# Antibody edits against ribosomal protein bL12

The target is large ribosomal subunit protein bL12 from Blochmanniella pennsylvanica.

Target sequence: MSLTKEQILDAISNMSVMDIVRLTSMMEEKFGVSTASLTTVEPDTSEAIVEEQTEFNVFLTAIGNNKIPVIKTVRSITGLGLKEAKELVESAPVILKESINKDDAETLKKTLETVGASVEIK

Starting antibody Fv, numbered sequentially along each chain: VH: QVQLVQSGAEVKKPGASVKVSCKASGYFFGLSDINWVRQAPRQGLEWMGMIDPSRDTTRYAQKFKDRVTMTRDTSTSTVYMELSSLRSEDTAVYYCARFLMREILPNVDYWGQGTLVTVSS VL: DIVMTQTPLSLSVTPGQPASISCRSSESLEANDGRNLLYWYLHKPGQPPQLLIYLASRRFSGVPDRFSGSGSGTDFTLKISRVEAEDVGVYYCMQTRHFPYTFGGGTKVEIK

This is the structural model for those sequences.
């Protein structure tokens, strides 16, 4: 005689959380499914999802006390000629690049801050 | 002193693949998309697609979507364009290029020297 | 795909005389911010294409002021006020408003 759905539900509801976790593992092994596959579903609170930002914008916000090193650095980063790099730097606050990855954005920020510029990543 | 230096000319048979390299220097590699444009003999310029080297994302013209793959190697500042299932009409000069896209962002336009790919039996 | 139609297909010009090249697009090239995403290139044999004009009317660095661009929406014009021997080649318009980016068919400019 098989257990009814009600009897199974009662038994499960009396189990501790650790026992339920163990039972889930046993079911996974018995039925040949992967917990990783079942847990690849993103959190159901998608409306409150804390999304990791993968695209960043880099802004030159201030040039600091010494314009010439900042201009030279901007030339090196952008490949601009002197006139165009000077114009870009003197337009601060100005965007340098939209939609760049985090590591590249932080590298640009560090490079420009080393020569006294102020940079924001948003 | 932006430079885009491409690999040398290639001769291929129909059905083969070709992989053209484009080494970037003189700027921060992830700062700009790299576009691929070709010109067949006595034809106009044709955009094939582009790669964003920072995000490793690509966009291809529909004509090439099933045969083209664009990749990058950040350690060598190099992008690659691979075209498979070559046909005689794929004989062309292939350019990599950094386009000037917006006035207030880096406004550099620079093209590689071109790579002749010849597809013949 | 946006079709770019250039006229004329070829142009034979006496040195020092003006030249005018038309580019028409099948869709508006005007972006939401009012800019027209239209470019003019000169392609000389044995060299990569060279940018002349960007955003319809802005001259690229190092380009002589005898080159000017105008137009908006779907109709654009490149003008050369006085054609010189170094201006010989094939001129292309290009749009970046929508993927795929597309070029016009080209206008060959020659000296008589």

All structures here are computer models, and their effects on binding are predicted rather than measured.

## The heavy-chain loops

What follows from R to K at heavy position 102 with I to Y at heavy position 104? In the starting design, our baseline, heavy R102 has no steady partner and heavy I104 grazes target V94 and I95. Predicted affinity falls. Heavy K102 forms a salt bridge with target E98, and heavy Y104 lies against target L88, I95 and L96. However, heavy Y27 leaves target T78, heavy L31 loses its hydrogen bond to target K97, and heavy R55 trades target E55 for D19, nearing the like-charged target R22. These disturbances may outweigh the local gains.

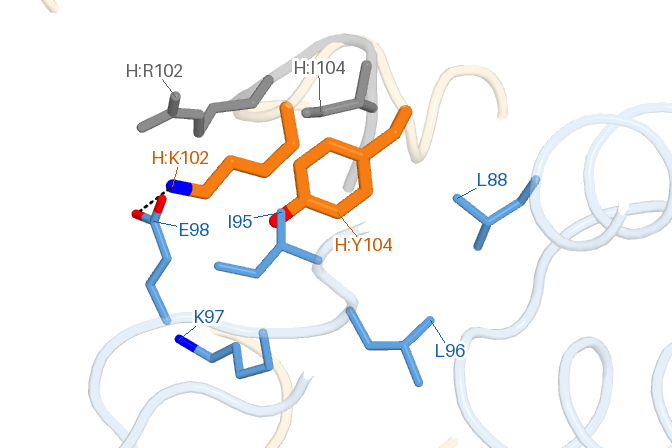
Heavy I104Y and R102K near target L88, I95, L96 and E98, with old side chains gray, new ones orange and target residues blue. Here and below, any dashes link polar atoms that lie close in one sampled model; the description keeps to bonds found in a majority of the models.

How does G to D at heavy position 26 fare with I to W at heavy position 104? Heavy G26 brushes target R75, S76 and G79, while heavy I104 sits lightly by target V94 and I95. The pair ranks far worse, and no reliable binding arrangement emerges. Lost glycine flexibility or tryptophan's bulk could be responsible.

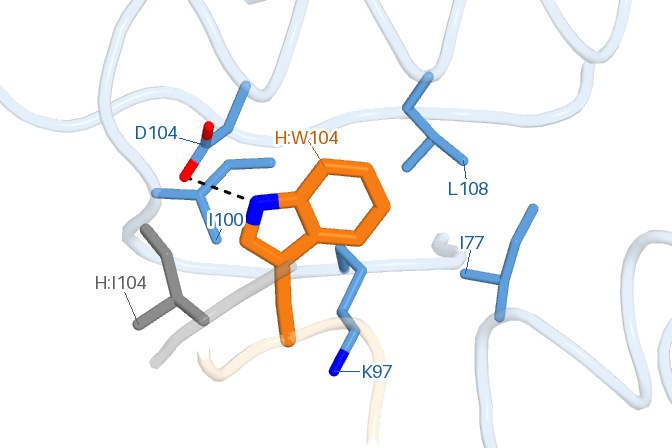
Heavy I104W with target I77, K97, I100, D104 and L108, the old binder overlaid on the new pose.

What does S to K at heavy position 54 do? This CDR-H2 serine rests on target I100 and hydrogen-bonds with target N101 and D104. The edit is computed to be highly unfavorable, leaving the antibody's placement uncertain. A long lysine probably cannot reproduce the close polar fit of a small hydroxyl.

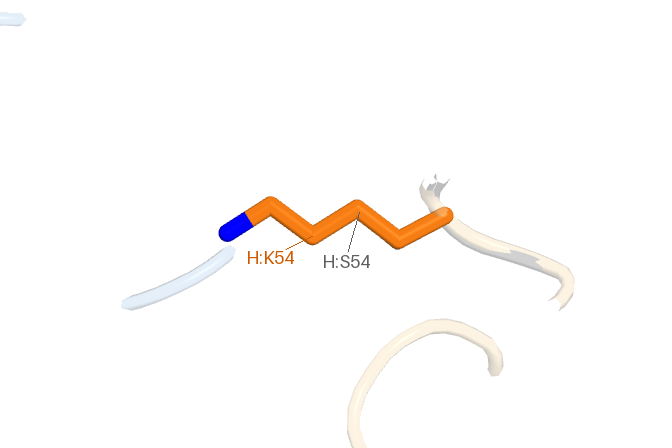
Heavy S54K, with the old binder overlaid on the new pose.

What comes of G to H at heavy position 26 plus R to L at heavy position 98? The glycine skims target R75, S76 and G79, and the arginine hydrogen-bonds to the backbone of target T78. Predicted affinity falls sharply, with no dependable pose. Leucine's side chain cannot donate that bond, though the histidine may also contribute.

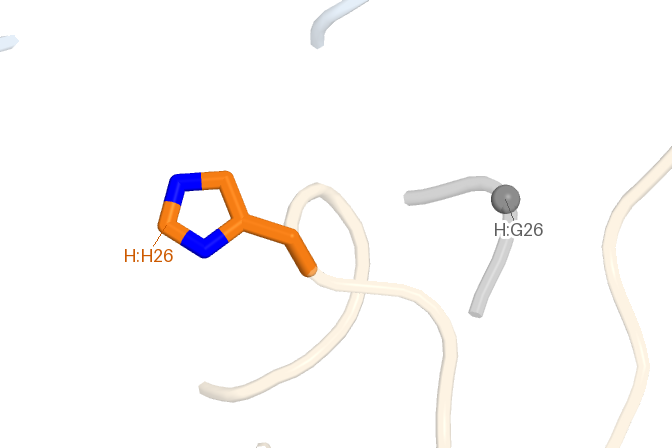
Heavy G26H, with the old binder superimposed on the new pose.

## CDR-H1 and the target helices

How does F to R at heavy position 28 compare with the baseline? Heavy F28 shares a backbone hydrogen bond with target I77 and nestles among target I77, D104, T107 and L108. The variant is predicted to bind far worse, and its pose is unresolved. Despite the nearby aspartate, this partly hydrophobic site likely makes a charge costly to bury.

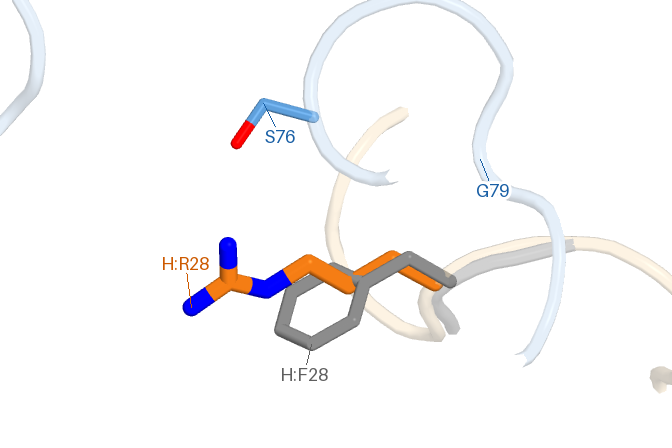
Heavy F28R with target S76 and G79, the old binder overlaid on the new pose.

What about F to Y at heavy position 28 alongside R to S at heavy position 102? The phenylalanine contacts target I77, D104, T107 and L108, whereas the arginine has no lasting contact. This trial ranks far worse. The modelled complex is too uncertain to show which edit is responsible.

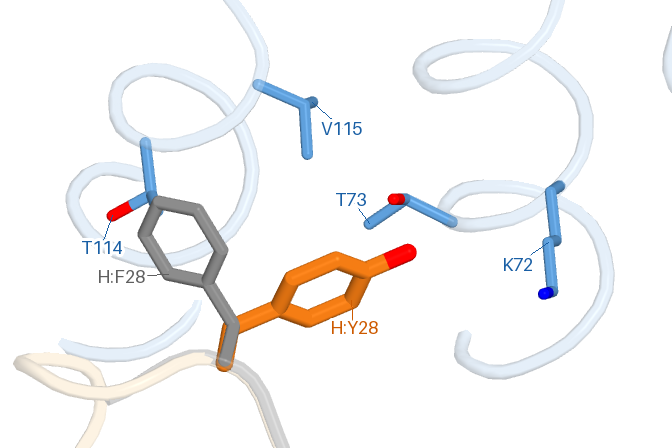
Heavy F28Y with target K72, T73, T114 and V115, the old binder overlaid on the new pose.

Where does F to I at heavy position 28 rank, given the ring's contacts with those same helical residues? It ranks far worse, without a trustworthy pose. Hydrophobicity alone seems insufficient, perhaps because branched isoleucine lacks the ring's reach and flat face.

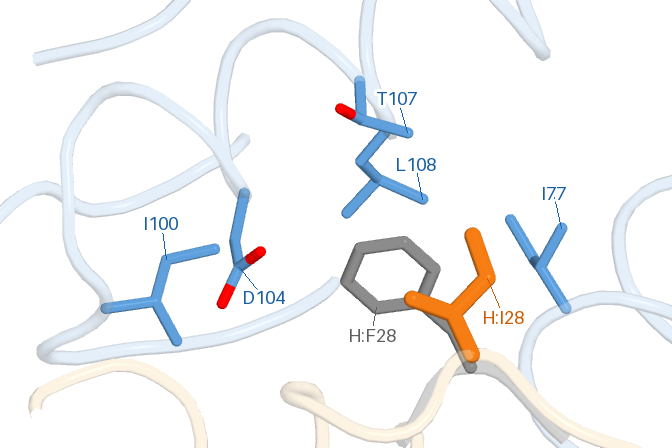
Heavy F28I with target I77, I100, D104, T107 and L108.

## CDR-H2 and other polar contacts

What results from S to Q at heavy position 54 with R to H at heavy position 98? The serine bonds with target N101 and D104, and the arginine with the backbone of target T78. The combination is computed to be strongly unfavorable, and no clear pose forms. Both replacements can make hydrogen bonds, but their different lengths may misplace the bonding groups.

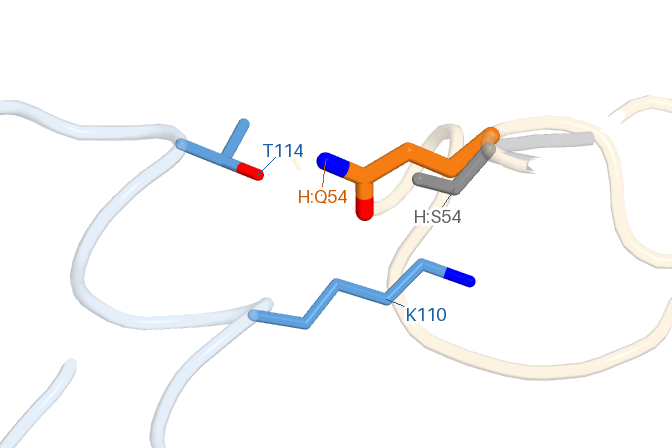
Heavy S54Q with target K110 and T114, the old binder overlaid on the new pose.

How do S to H at heavy position 54 and R to Y at heavy position 102 perform? Heavy S54 engages target I100, N101 and D104, while heavy R102 holds nothing steadily. Predicted affinity drops steeply, and the docking is unreliable. A ring may crowd the serine's site, although this trial cannot separate the edits.

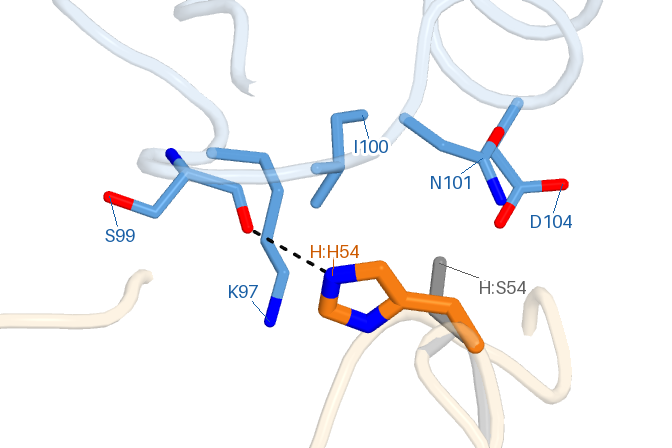
Heavy S54H with target K97, S99, I100, N101 and D104, the old binder overlaid on the new pose.

What is the effect of G to S at heavy position 30 with S to D at heavy position 54? The glycine just reaches target K97, I100 and D104, and the original serine bonds with target N101 and D104. The design is predicted to bind much worse and cannot be placed with confidence. Aspartate might repel target D104, or a side chain at heavy position 30 might lack room.

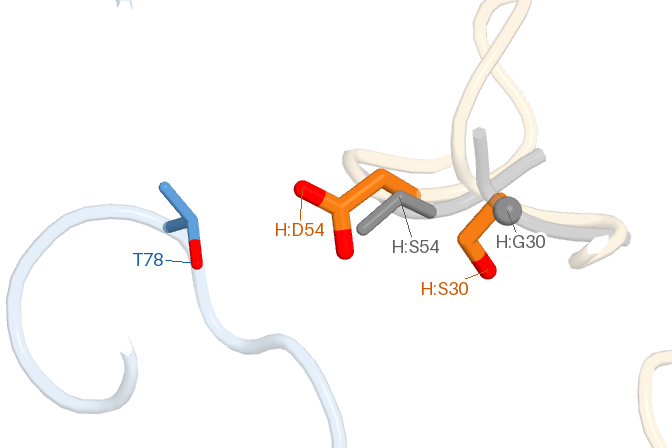
Heavy S54D and G30S with target T78, the old binder overlaid on the new pose.

What happens with R to Y at heavy position 55 and S to R at light position 61? Heavy R55 makes a salt bridge with target E55 and bonds to the backbone of target S99, while light S61 hydrogen-bonds to target E84. The pair ranks far worse, with no settled pose. Neutral tyrosine cannot keep the salt bridge, a plausible cost, but the light-chain edit may matter too.

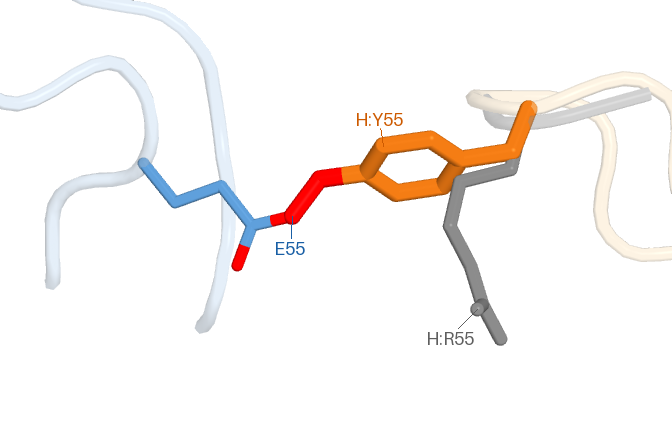
Heavy R55Y with target E55, the old binder overlaid on the new pose.

## CDR-H1 and CDR-H3

What does F to Y at heavy position 28 do by itself, where the ring meets target I77, D104, T107 and L108? Predicted affinity falls. Tyrosine keeps those contacts and adds a hydrogen bond to target D104. CDR-H3 gains contacts with target L96 and K97, but heavy L31 loses its backbone bond to target K97, possibly offsetting the gains. The fall is milder than with heavy R102S included, suggesting that heavy R102 matters in a way its contacts do not explain.

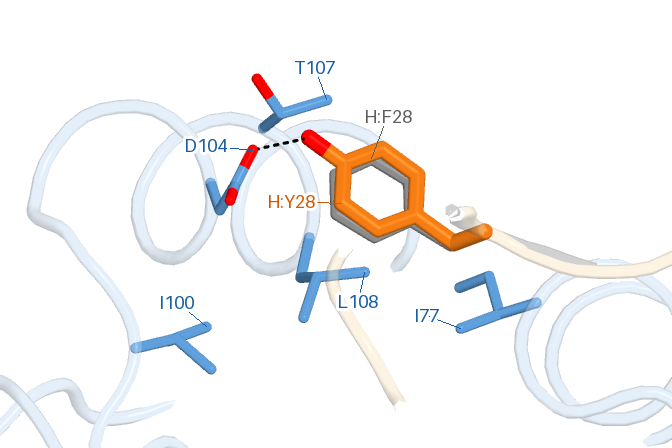
Heavy F28Y with target I77, I100, D104, T107 and L108.

How does G to W at heavy position 30 fare with R to H at heavy position 102? The glycine lies lightly against target K97, I100 and D104, and the arginine lacks a regular partner. The edits are computed to be very unfavorable, and the pose is doubtful. Tryptophan may not fit in glycine's space, though neither edit is tested alone.

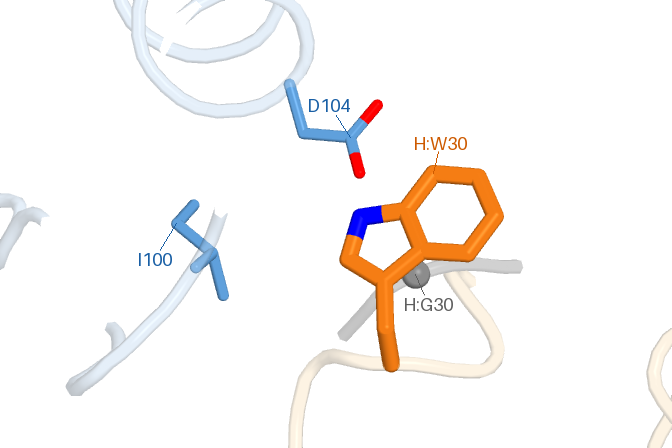
Heavy G30W with target I100 and D104.

What follows from L to F at heavy position 31 with E to R at heavy position 103? Heavy L31 touches target I77, T78 and K97, its backbone bonding to that lysine, while heavy E103 has no steady contact. This design is predicted to bind better and becomes the baseline. Heavy F31 keeps leucine's contacts and also reaches target L96, as the pose shifts and heavy Y27 leaves target T78. Heavy R103 has no steady partner in this model. The larger ring may fill the surface more fully, and the charge reversal may suit an acidic target, so neither edit earns sole credit.

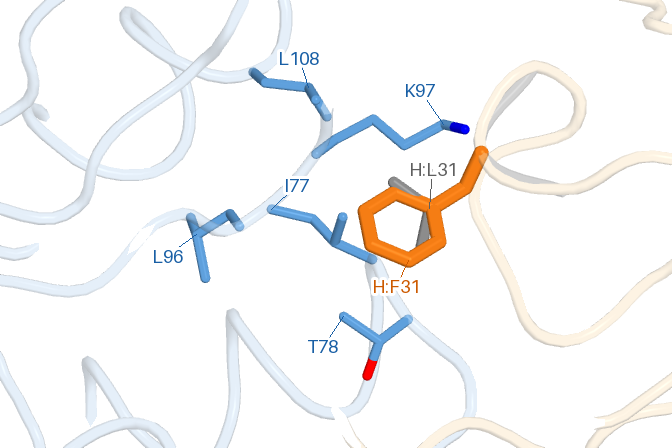
Heavy L31F with target I77, T78, L96, K97 and L108, the old binder overlaid on the new pose.

On this baseline, what does F to Y at heavy position 28 do? The phenylalanine still contacts target I77, D104, T107 and L108. Predicted affinity rises slightly, and the edit is carried forward. Tyrosine again adds a hydrogen bond to target D104, and heavy R103 now leans on target E98. Since the same bond accompanies the earlier fall, the hydroxyl's value appears to depend on its surroundings.

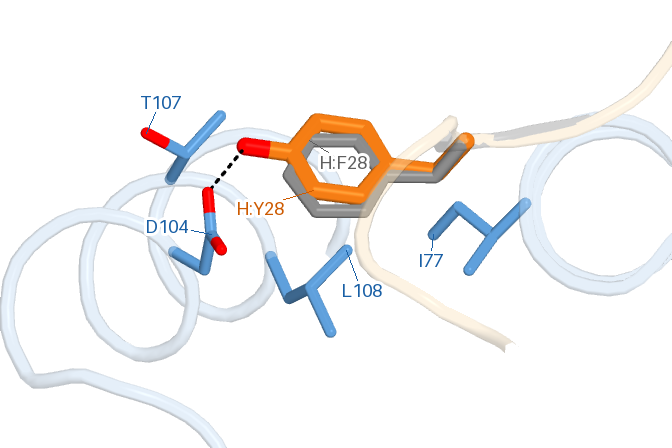
Heavy F28Y with target I77, D104, T107 and L108.

What comes of Y to F at heavy position 28 together with N to R at heavy position 107? The tyrosine sits against the helices and bonds to target D104, while the asparagine touches target L80. The pair ranks better and becomes the baseline. Heavy F28 gives up that bond but keeps its packing, and heavy R107 forms a salt bridge with target E84. The pose shifts: heavy Y27 regains target T78, heavy L105 meets target L80, light Y54 bonds to target E84, and heavy V108 leaves target G79 and L80. Only heavy R107 distinguishes this design from the earlier baseline with heavy F28, F31 and R103, so the arginine likely supplies the gain.

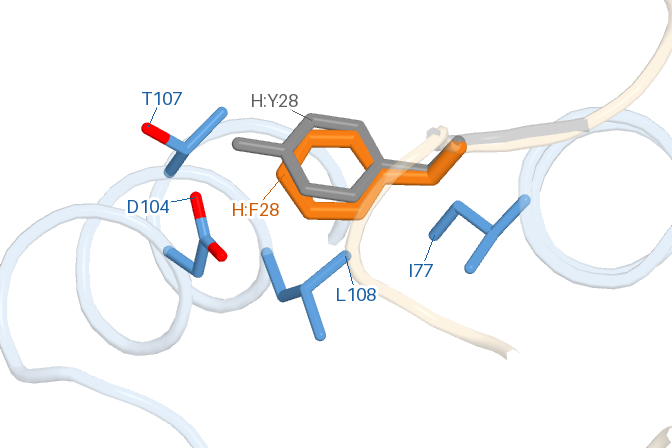
Heavy Y28F with target I77, D104, T107 and L108.

## CDR-H2 and the target strand

How does D to H at heavy position 52 compare, replacing an aspartate that only grazes target S99? Predicted affinity is essentially unchanged, so the baseline stays. Heavy H52 bonds to the backbone of target S99 and rests on target I100, while heavy R102 gains contact with target E98 and heavy R103 with target V21. However, heavy R55 loses its packing against target S99, and heavy R103 its salt bridge with target E98. The gains and losses may cancel.

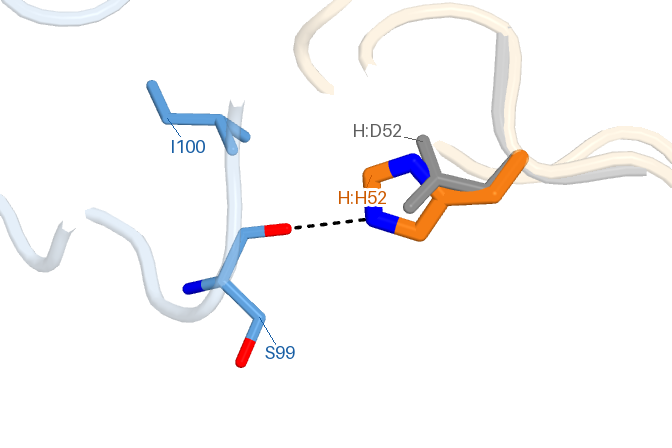
Heavy D52H with target S99 and I100, the old binder overlaid on the new pose.

## The whole interface

The best design carries L to F at heavy position 31, E to R at heavy position 103 and N to R at heavy position 107. It ranks far better than the start, and its interface is modelled with confidence.

Its sequence: VH: QVQLVQSGAEVKKPGASVKVSCKASGYFFGFSDINWVRQAPRQGLEWMGMIDPSRDTTRYAQKFKDRVTMTRDTSTSTVYMELSSLRSEDTAVYYCARFLMRRILPRVDYWGQGTLVTVSS VL: DIVMTQTPLSLSVTPGQPASISCRSSESLEANDGRNLLYWYLHKPGQPPQLLIYLASRRFSGVPDRFSGSGSGTDFTLKISRVEAEDVGVYYCMQTRHFPYTFGGGTKVEIK

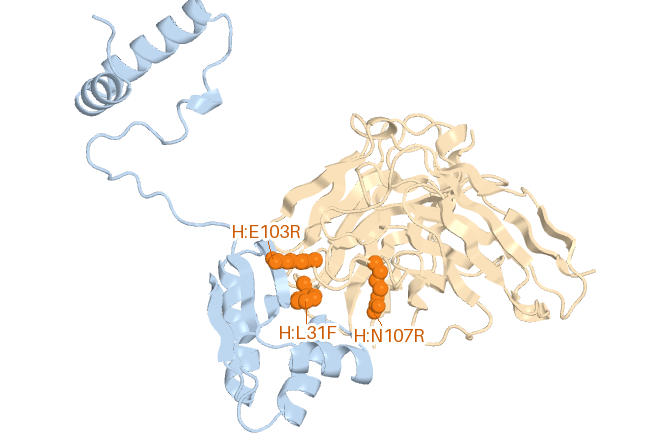
The final complex, with the target pale blue, the binder pale orange and side chains that differ from the start as orange spheres.

Against this target, the predictions favor aromatic rings in CDR-H1. Heavy F28 fits among target I77, D104, T107 and L108, and heavy F31, tested only alongside heavy R103, spans target I77, T78, L96 and K97. Hydrophobic heavy M101, I104 and L105 cover target L96, I95 and L80, respectively.

Around this packing, the models favor a small hydroxyl at heavy position 54, bonding with target N101 and D104, and arginines facing acidic residues: heavy R55 with target E55, heavy R103 with target E98, and heavy R107 with target E84. Heavy R98 bonds to the backbone of target T78, and light Y54 to target E84.

The predictions argue most directly against arginine or isoleucine at heavy position 28, where tyrosine depends on context, and against lysine at heavy position 54. Paired edits also suggest, less certainly, avoiding other replacements of heavy S54, side chains at heavy G26 and G30, large rings at heavy position 104, and the loss of heavy R55, R98 or R102. An added contact does not by itself raise predicted affinity, so weigh it against what the rest of the interface gives up.